# Nanobody design against HrtA

Target, the putative hemin import ATP-binding protein HrtA from Bacillota: MEICRLVNVKKSYESGEEVTPIEQVSLIINSGDFICIEGPSGIGKSTLLYIIGGLLDATSGDIYIDGKNINTMTDKELTDIRGDKIGFIFQDSNLIQALTIEENLLFVQSMSCKKKDYTQIKYYLTRLGLWERRNYLPSEISGGQRRRAMVACALIKDPLLILADEPTNDLDEHWAKEVLSLLSEAVDNGKSVVLVTHNTHWAEKAHLRFDLSQGVLYRKI

Starting nanobody, numbered sequentially along its chain: QVQLQESGGGLVQAGSSLRLACAATGSFFSKLPMGWYRQAPGKQRGMVAIIREDGRTYYADSVKGRFTISRDNAKNTVYLQMNSLKPEDTATYYCHAEEITIRAGLVLTTLYWGQGTQVTVSS

Computed backbone of the complex, before any changes:
């Protein structure tokens, strides 16, 4: 089942001089896909994720989410689909600094139209070694703990598509493996993952691997 | 855009009190969590106190019982009352505001910082 499709997506910026980090990208993301996009830092990997996630408009091309072209959707339809169906693990922290780790998860869960489920909050916090730190503010925990809290926030929505921008940054090998295990479990349950990384060491979990080079995806496997 | 301006810093003797104020420009001040952070030379910026839009407060362990954060929404101002000051409290104190935006169903945060006010506590 197709979850998302990109057709000839391009993104250009003009700031004195035209820069095109995404020249032409086409990609089909199916249920149960674990896709890794590799390449050097700054090449455009985050730009591509932001376009898929709806945080950045493509200059041209088409994007289909759940079989519908986003260009034909109302703003409400886009918000509902992305809010319920897409989880995003950002490279930089988006944790709410004034809320505890537990309150961050509760806030994100309350934004979903799915029923609240505190058991899932306890599950993800326990799985990510954060249960005993659940009443701390983000400023009171380490960078690696904040990274793991961000993973929990993306997963608590029970999304169909998980977009992960360097999700193992700042993590030791143990926690990197746990994060990737959680993503793999989502894939085993019929979800899809698109992971971008410059670290080829962690790309081994992916079923499909691509390099982003000069704004184009090249299949590796 | 939110702008924050701190005032009330200075040089004081240990045991003294100071009151910092942070004036905010912006029509949504009462809707933002706000707080105070501090940074001593060679150290990372650390949380001192946070006050949420609903009035709930949080304090760093090092200042509990000595510092009190409050807000006056009519004046768009957040205060930090600092009692029983110690030389260890010497730092640049920064006012902070956090704007939470929901975009495309995702939580995004924007952090606003003041320019800082120096507090120096002599022994």

All structures and binding outcomes here are computer predictions, not measurements.

## Ile100Tyr + Ala104Gln

In the binder's CDR3, Ile100 lies against target Ile96 and Phe107, and Ala104 against target Arg82. The mutant is expected to be a weaker binder than the starting design, which remains the baseline.

Tyr100 keeps both partners and Gln104 hydrogen-bonds to Arg82, but binder Arg103 and Leu108 lose target Leu55 and Phe90, respectively. The larger side chains may displace the loop.

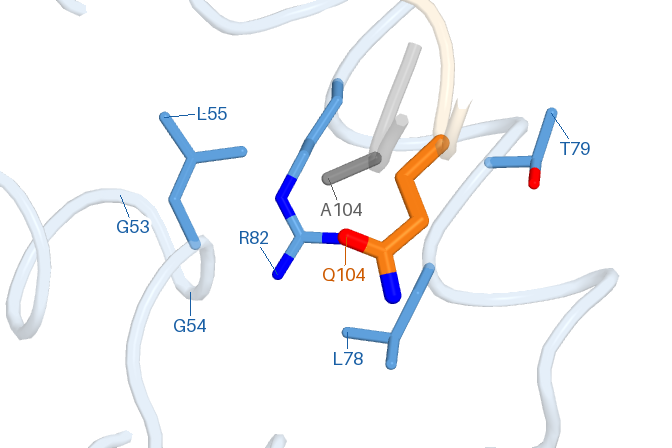
Ala104Gln near target Leu55, Thr79 and Arg82, with the old side chain gray, the new one orange and target residues blue. In every panel, a dashed line is a polar contact in that particular model; the text follows the consensus of the predictions, so the two can differ.

## Ile100Val + Leu106Ile

Binder Ile100 touches target Ile96 and Phe107, while Leu106, also in CDR3, meets target Leu55, Phe88 and Phe90. The pair is predicted to be advantageous and enters the baseline.

Val100 keeps Ile96, binder Ile102 picks up Phe107, and Ile106 retains leucine's partners. The backbone of binder Gly105 gains a hydrogen bond to target Lys157. Subtle reshaping probably seats the loop better on this hydrophobic surface.

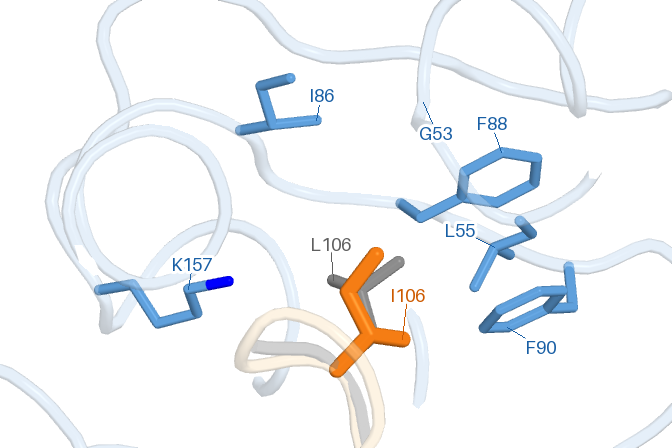
Leu106Ile among target Leu55, Phe88 and Phe90.

## Arg52Leu + Arg56Ser

Both CDR2 arginines form salt bridges with target Glu103. By the model, the mutant is far less likely to bind, so the baseline stands.

No reliable binding orientation emerges. Neither leucine nor serine can balance a carboxylate's charge, which suggests that Glu103 needs a positive partner.

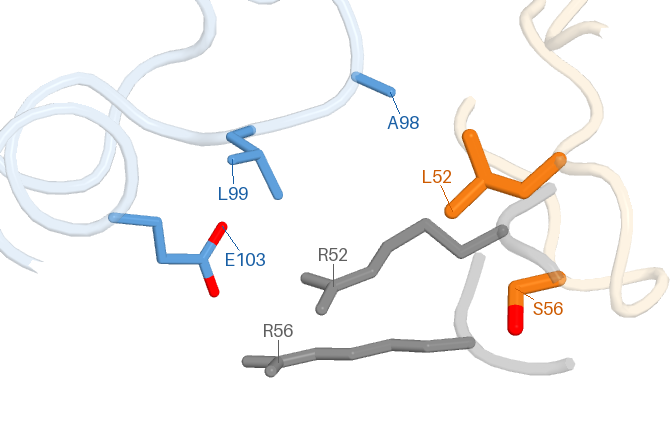
Arg52Leu + Arg56Ser near target Ala98, Leu99 and Glu103.

## Pro33Ile + Tyr58His

Pro33 in CDR1 rests on target Ala98, and Tyr58 in CDR2 on target Leu137. This combination is computed to be strongly unfavorable and is dropped.

Both contacts persist, and His58 adds a hydrogen bond to target Glu140, while binder Arg56 loses its salt bridge to target Glu103. These modest shifts do not clearly explain so large a decline.

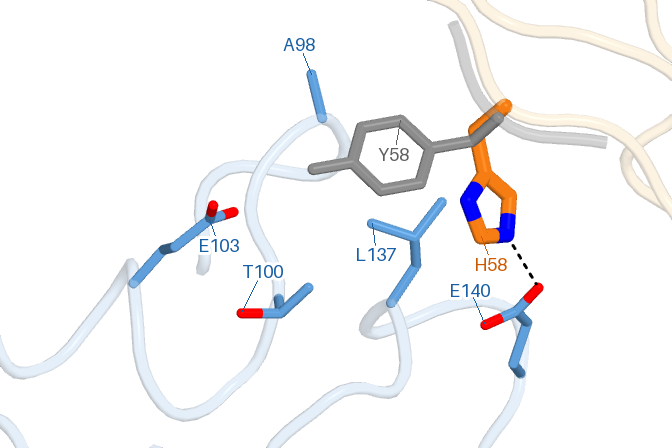
Tyr58His near target Glu103, Leu137 and Glu140.

## Glu98Arg + Ile102Val

In CDR3, Glu98 lies along target Ile96 and Gln97 and hydrogen-bonds to the backbone of target Gln97 and Ala98. Binder Ile102 touches target Phe107 and Met111. The edits are predicted to be severely damaging and are discarded.

The model cannot place the mutant with confidence. Arginine cannot accept hydrogen bonds from backbone NH groups as glutamate can, a plausible cause, although the shorter Val102 may contribute.

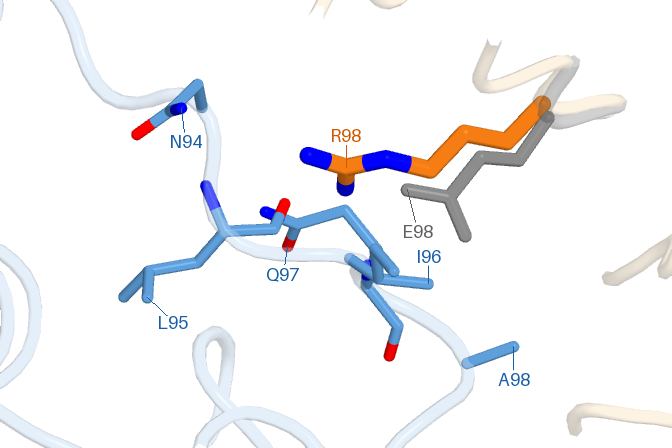
Glu98Arg, laid onto the baseline's pose, beside target Ile96, Gln97 and Ala98.

## Gly105Val + Leu108Ile

In CDR3, the Gly105 backbone bonds to target Lys157, and Leu108 touches target Phe90. The mutant is far inferior by the score, leaving the baseline unchanged.

Val105 meets target Arg82 and Gly83 but lacks the Lys157 bond, and Ile108 has no lasting target contact. Both new side chains branch next to the backbone, which may distort the loop.

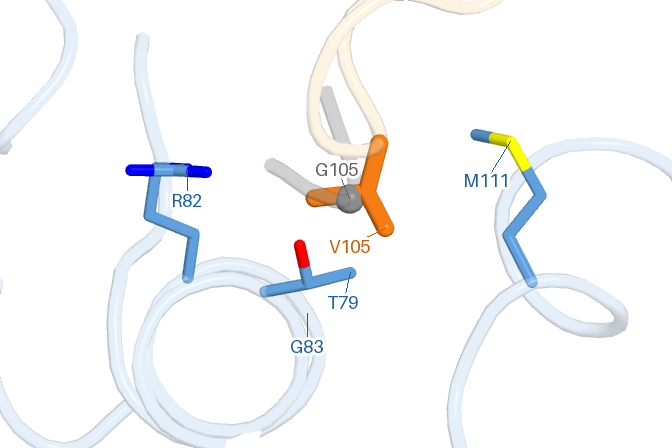
Gly105Val near target Arg82, Gly83 and Met111.

## Pro33His + Tyr58Arg

Binder Pro33 and Tyr58 contact target Ala98 and Leu137, respectively. A stronger binder is expected from these edits, and the mutant becomes the baseline.

His33 stays on Ala98. Arg58 keeps Leu137, forms a salt bridge with target Glu140 and hydrogen-bonds to the backbone of target Asn135. A long cationic side chain seems to suit this partly acidic surface, though His33 may share the credit. Binder Arg56 again loses its salt bridge, so that bond appears dispensable.

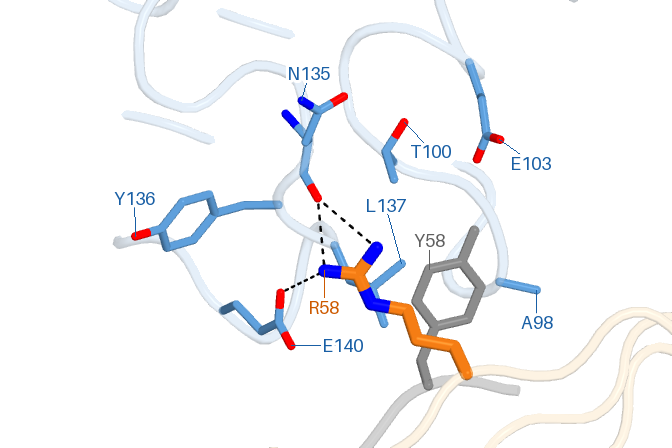
Tyr58Arg near target Asn135, Leu137 and Glu140.

## Val100Gly + Ile102Arg

Binder Val100 covers target Ile96, and binder Ile102 covers target Phe107 and Met111. The model rates the mutant less likely to bind, and it is set aside.

Gly100 only grazes the target. Arg102 keeps isoleucine's partners and hydrogen-bonds to target Ser110, while binder Arg103 and Ala104 lose packing contacts. Removing one nonpolar side chain and charging another probably makes a poorer match to this greasy patch.

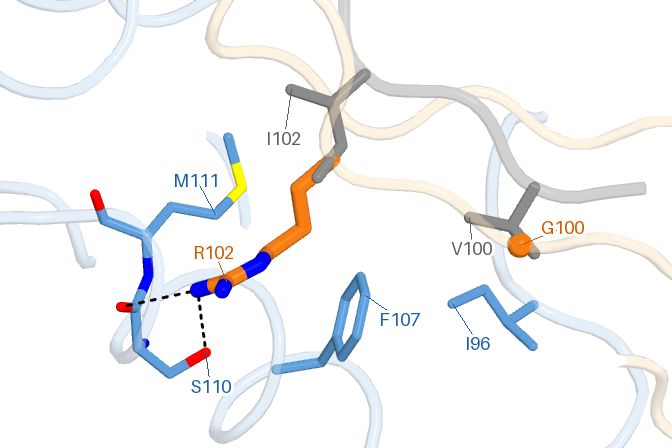
Val100Gly + Ile102Arg near target Ile96, Phe107, Ser110 and Met111.

## Glu98Leu + Leu108Tyr

Binder Glu98 bonds to the backbone of target Gln97 and Ala98, and binder Leu108 sits against target Phe90. The computed effect is highly unfavorable, and neither edit is kept.

No convincing complex forms in the model. Leucine, like arginine, cannot stand in for the carboxylate, which again implicates position 98, but the bulkier Tyr108 could also interfere.

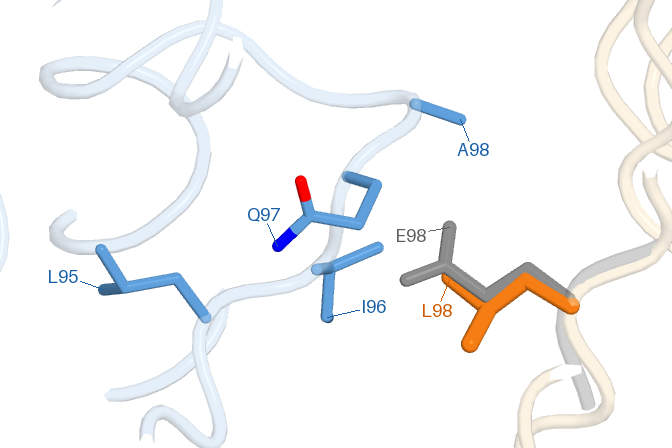
Glu98Leu, superimposed on the baseline's pose, beside target Ile96, Gln97 and Ala98.

## His33Asp + Gly105Asn

Binder His33 touches target Ala98, and binder Gly105 makes its backbone bond to target Lys157. The edits are predicted to be tolerated, with no real gain, so the baseline stays.

Asp33 keeps Ala98. Asn105 preserves the Lys157 bond, touches target Gly83 and hydrogen-bonds to the backbone of target Met111. Binder Arg58 takes over the salt bridge to target Glu103 from Arg52. Asparagine readily adopts glycine-like backbone angles, which may be why it fits.

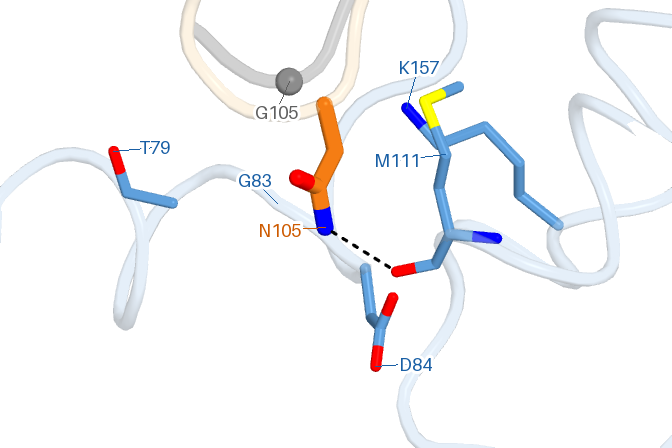
Gly105Asn near target Gly83, Met111 and Lys157.

## Arg58His + Ile106Leu

Binder Arg58 engages target Asn135, Leu137 and Glu140, while binder Ile106 contacts target Leu55, Phe88 and Phe90. By the score, the mutant is on a par with the baseline, which is retained.

His58 keeps Leu137 and hydrogen-bonds to Glu140, and Leu106 has the same partners as isoleucine. Unless the edits offset each other, position 58 needs no full charge, and Ile33 becomes the likelier cause of the decline with Pro33Ile + Tyr58His.

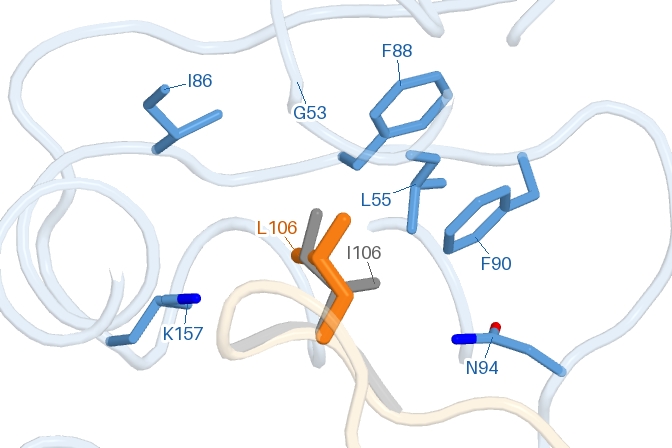
Ile106Leu among target Leu55, Phe88 and Phe90.

## Glu98Asp + Gly105Thr

Binder Glu98 bonds to the backbone of target Gln97 and Ala98, and binder Gly105 to target Lys157. Weaker binding is expected, so the pair is not carried forward.

Asp98 still bonds to Gln97 but loses target Ala98 and Ile96, apparently for lack of reach. Thr105 adds hydrogen bonds to Lys157 and the backbone of target Gly83. These may fail to compensate, or threonine's branching may itself strain the loop.

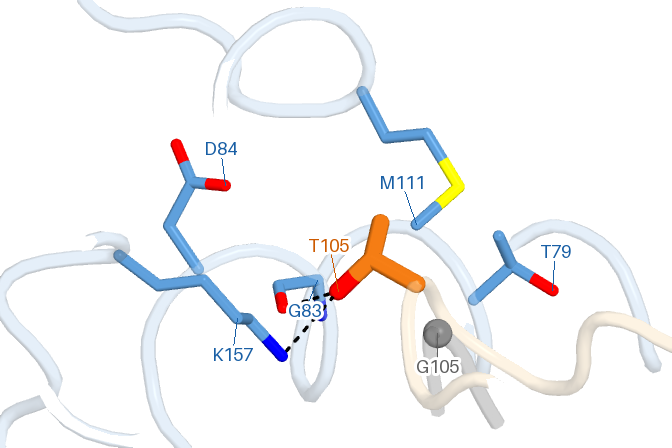
Gly105Thr near target Gly83, Met111 and Lys157.

## Ala104Leu + Leu111Asn

In CDR3, Ala104 touches target Gly54 and Arg82, and Leu111 touches target Gln97. The mutant is superior by the score and replaces the baseline.

Leu104 keeps Gly54 and trades Arg82 for target Thr79, while Asn111 makes only marginal contact with Gln97. Leucine may cover more of this surface, but removing a hydrophobic side chain near polar Gln97 could also help.

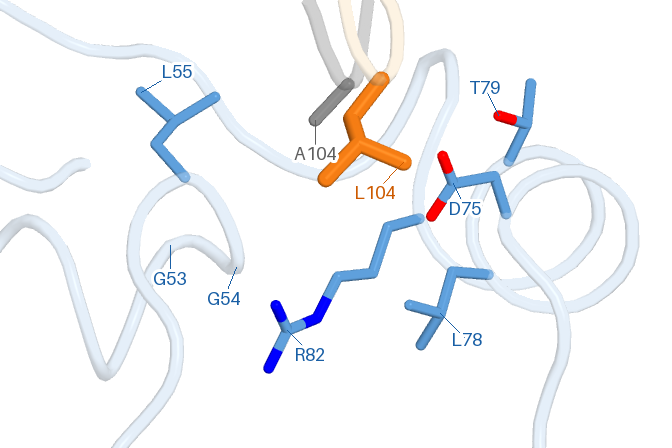
Ala104Leu near target Gly54, Thr79 and Arg82.

## Ile102Leu + Gly105Pro

Binder Ile102 lies against target Phe107 and Met111, and binder Gly105 bonds to target Lys157. The combination is predicted to be damaging, and the baseline holds.

Leu102 keeps its partners. Pro105 retains the Lys157 bond and adds contacts with target Gly53, Leu55, Arg82, Ile86 and Phe88. However, binder Leu104 loses target Gly54 and binder Leu108 loses target Phe90, suggesting that the rigid ring pulls the loop out of position.

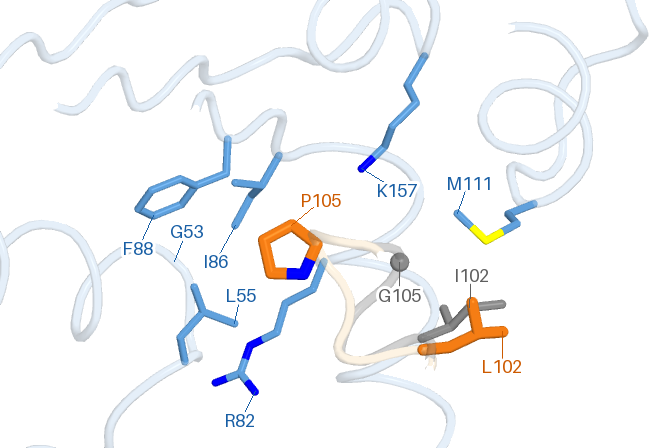
Ile102Leu + Gly105Pro near target Leu55, Phe88, Met111 and Lys157.

## Final design

The best design carries Pro33His, Tyr58Arg, Ile100Val, Ala104Leu, Leu106Ile and Leu111Asn. By the model, it is far more likely to bind than the starting nanobody, and its interface is confidently predicted.

Final sequence: QVQLQESGGGLVQAGSSLRLACAATGSFFSKLHMGWYRQAPGKQRGMVAIIREDGRTRYADSVKGRFTISRDNAKNTVYLQMNSLKPEDTATYYCHAEEVTIRLGIVLTTNYWGQGTQVTVSS

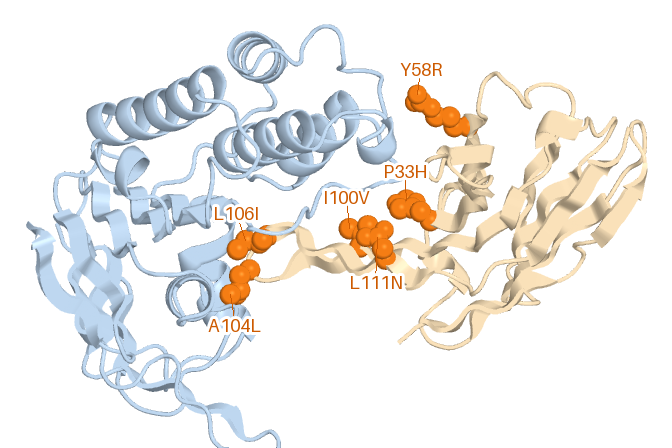
The final complex, with the target pale blue, the binder pale orange and side chains that differ from the start as orange spheres.

## What the predictions favor against HrtA

Because the edits come in pairs, preferences at single positions are inferences.

The predictions favor a largely aliphatic CDR3. Binder Val100, Ile102 and Val107 cover target Ile96, Phe107 and Met111, while binder Ile106 and Leu108 cover target Leu55, Phe88 and Phe90. Leucine appears to suit binder position 104 and to serve as well as isoleucine at 106. Glycine or asparagine at 105 lets the loop keep its backbone bond to target Lys157 without an evident penalty.

The favored polar anchors are binder Glu98 against the backbone of target Gln97 and Ala98, an arginine such as binder Arg52 facing target Glu103, and arginine or histidine at binder position 58 facing target Glu140. Histidine or aspartate fits at binder position 33.

The model's results argue against replacing binder Glu98 or removing both Arg52 and Arg56. Also suspect in the binder are isoleucine at 33, tyrosine or glycine at 100, arginine at 102, replacements for Leu108, and valine, threonine or proline at 105. New contacts seem to be of little value when they cost existing packing elsewhere in the loop.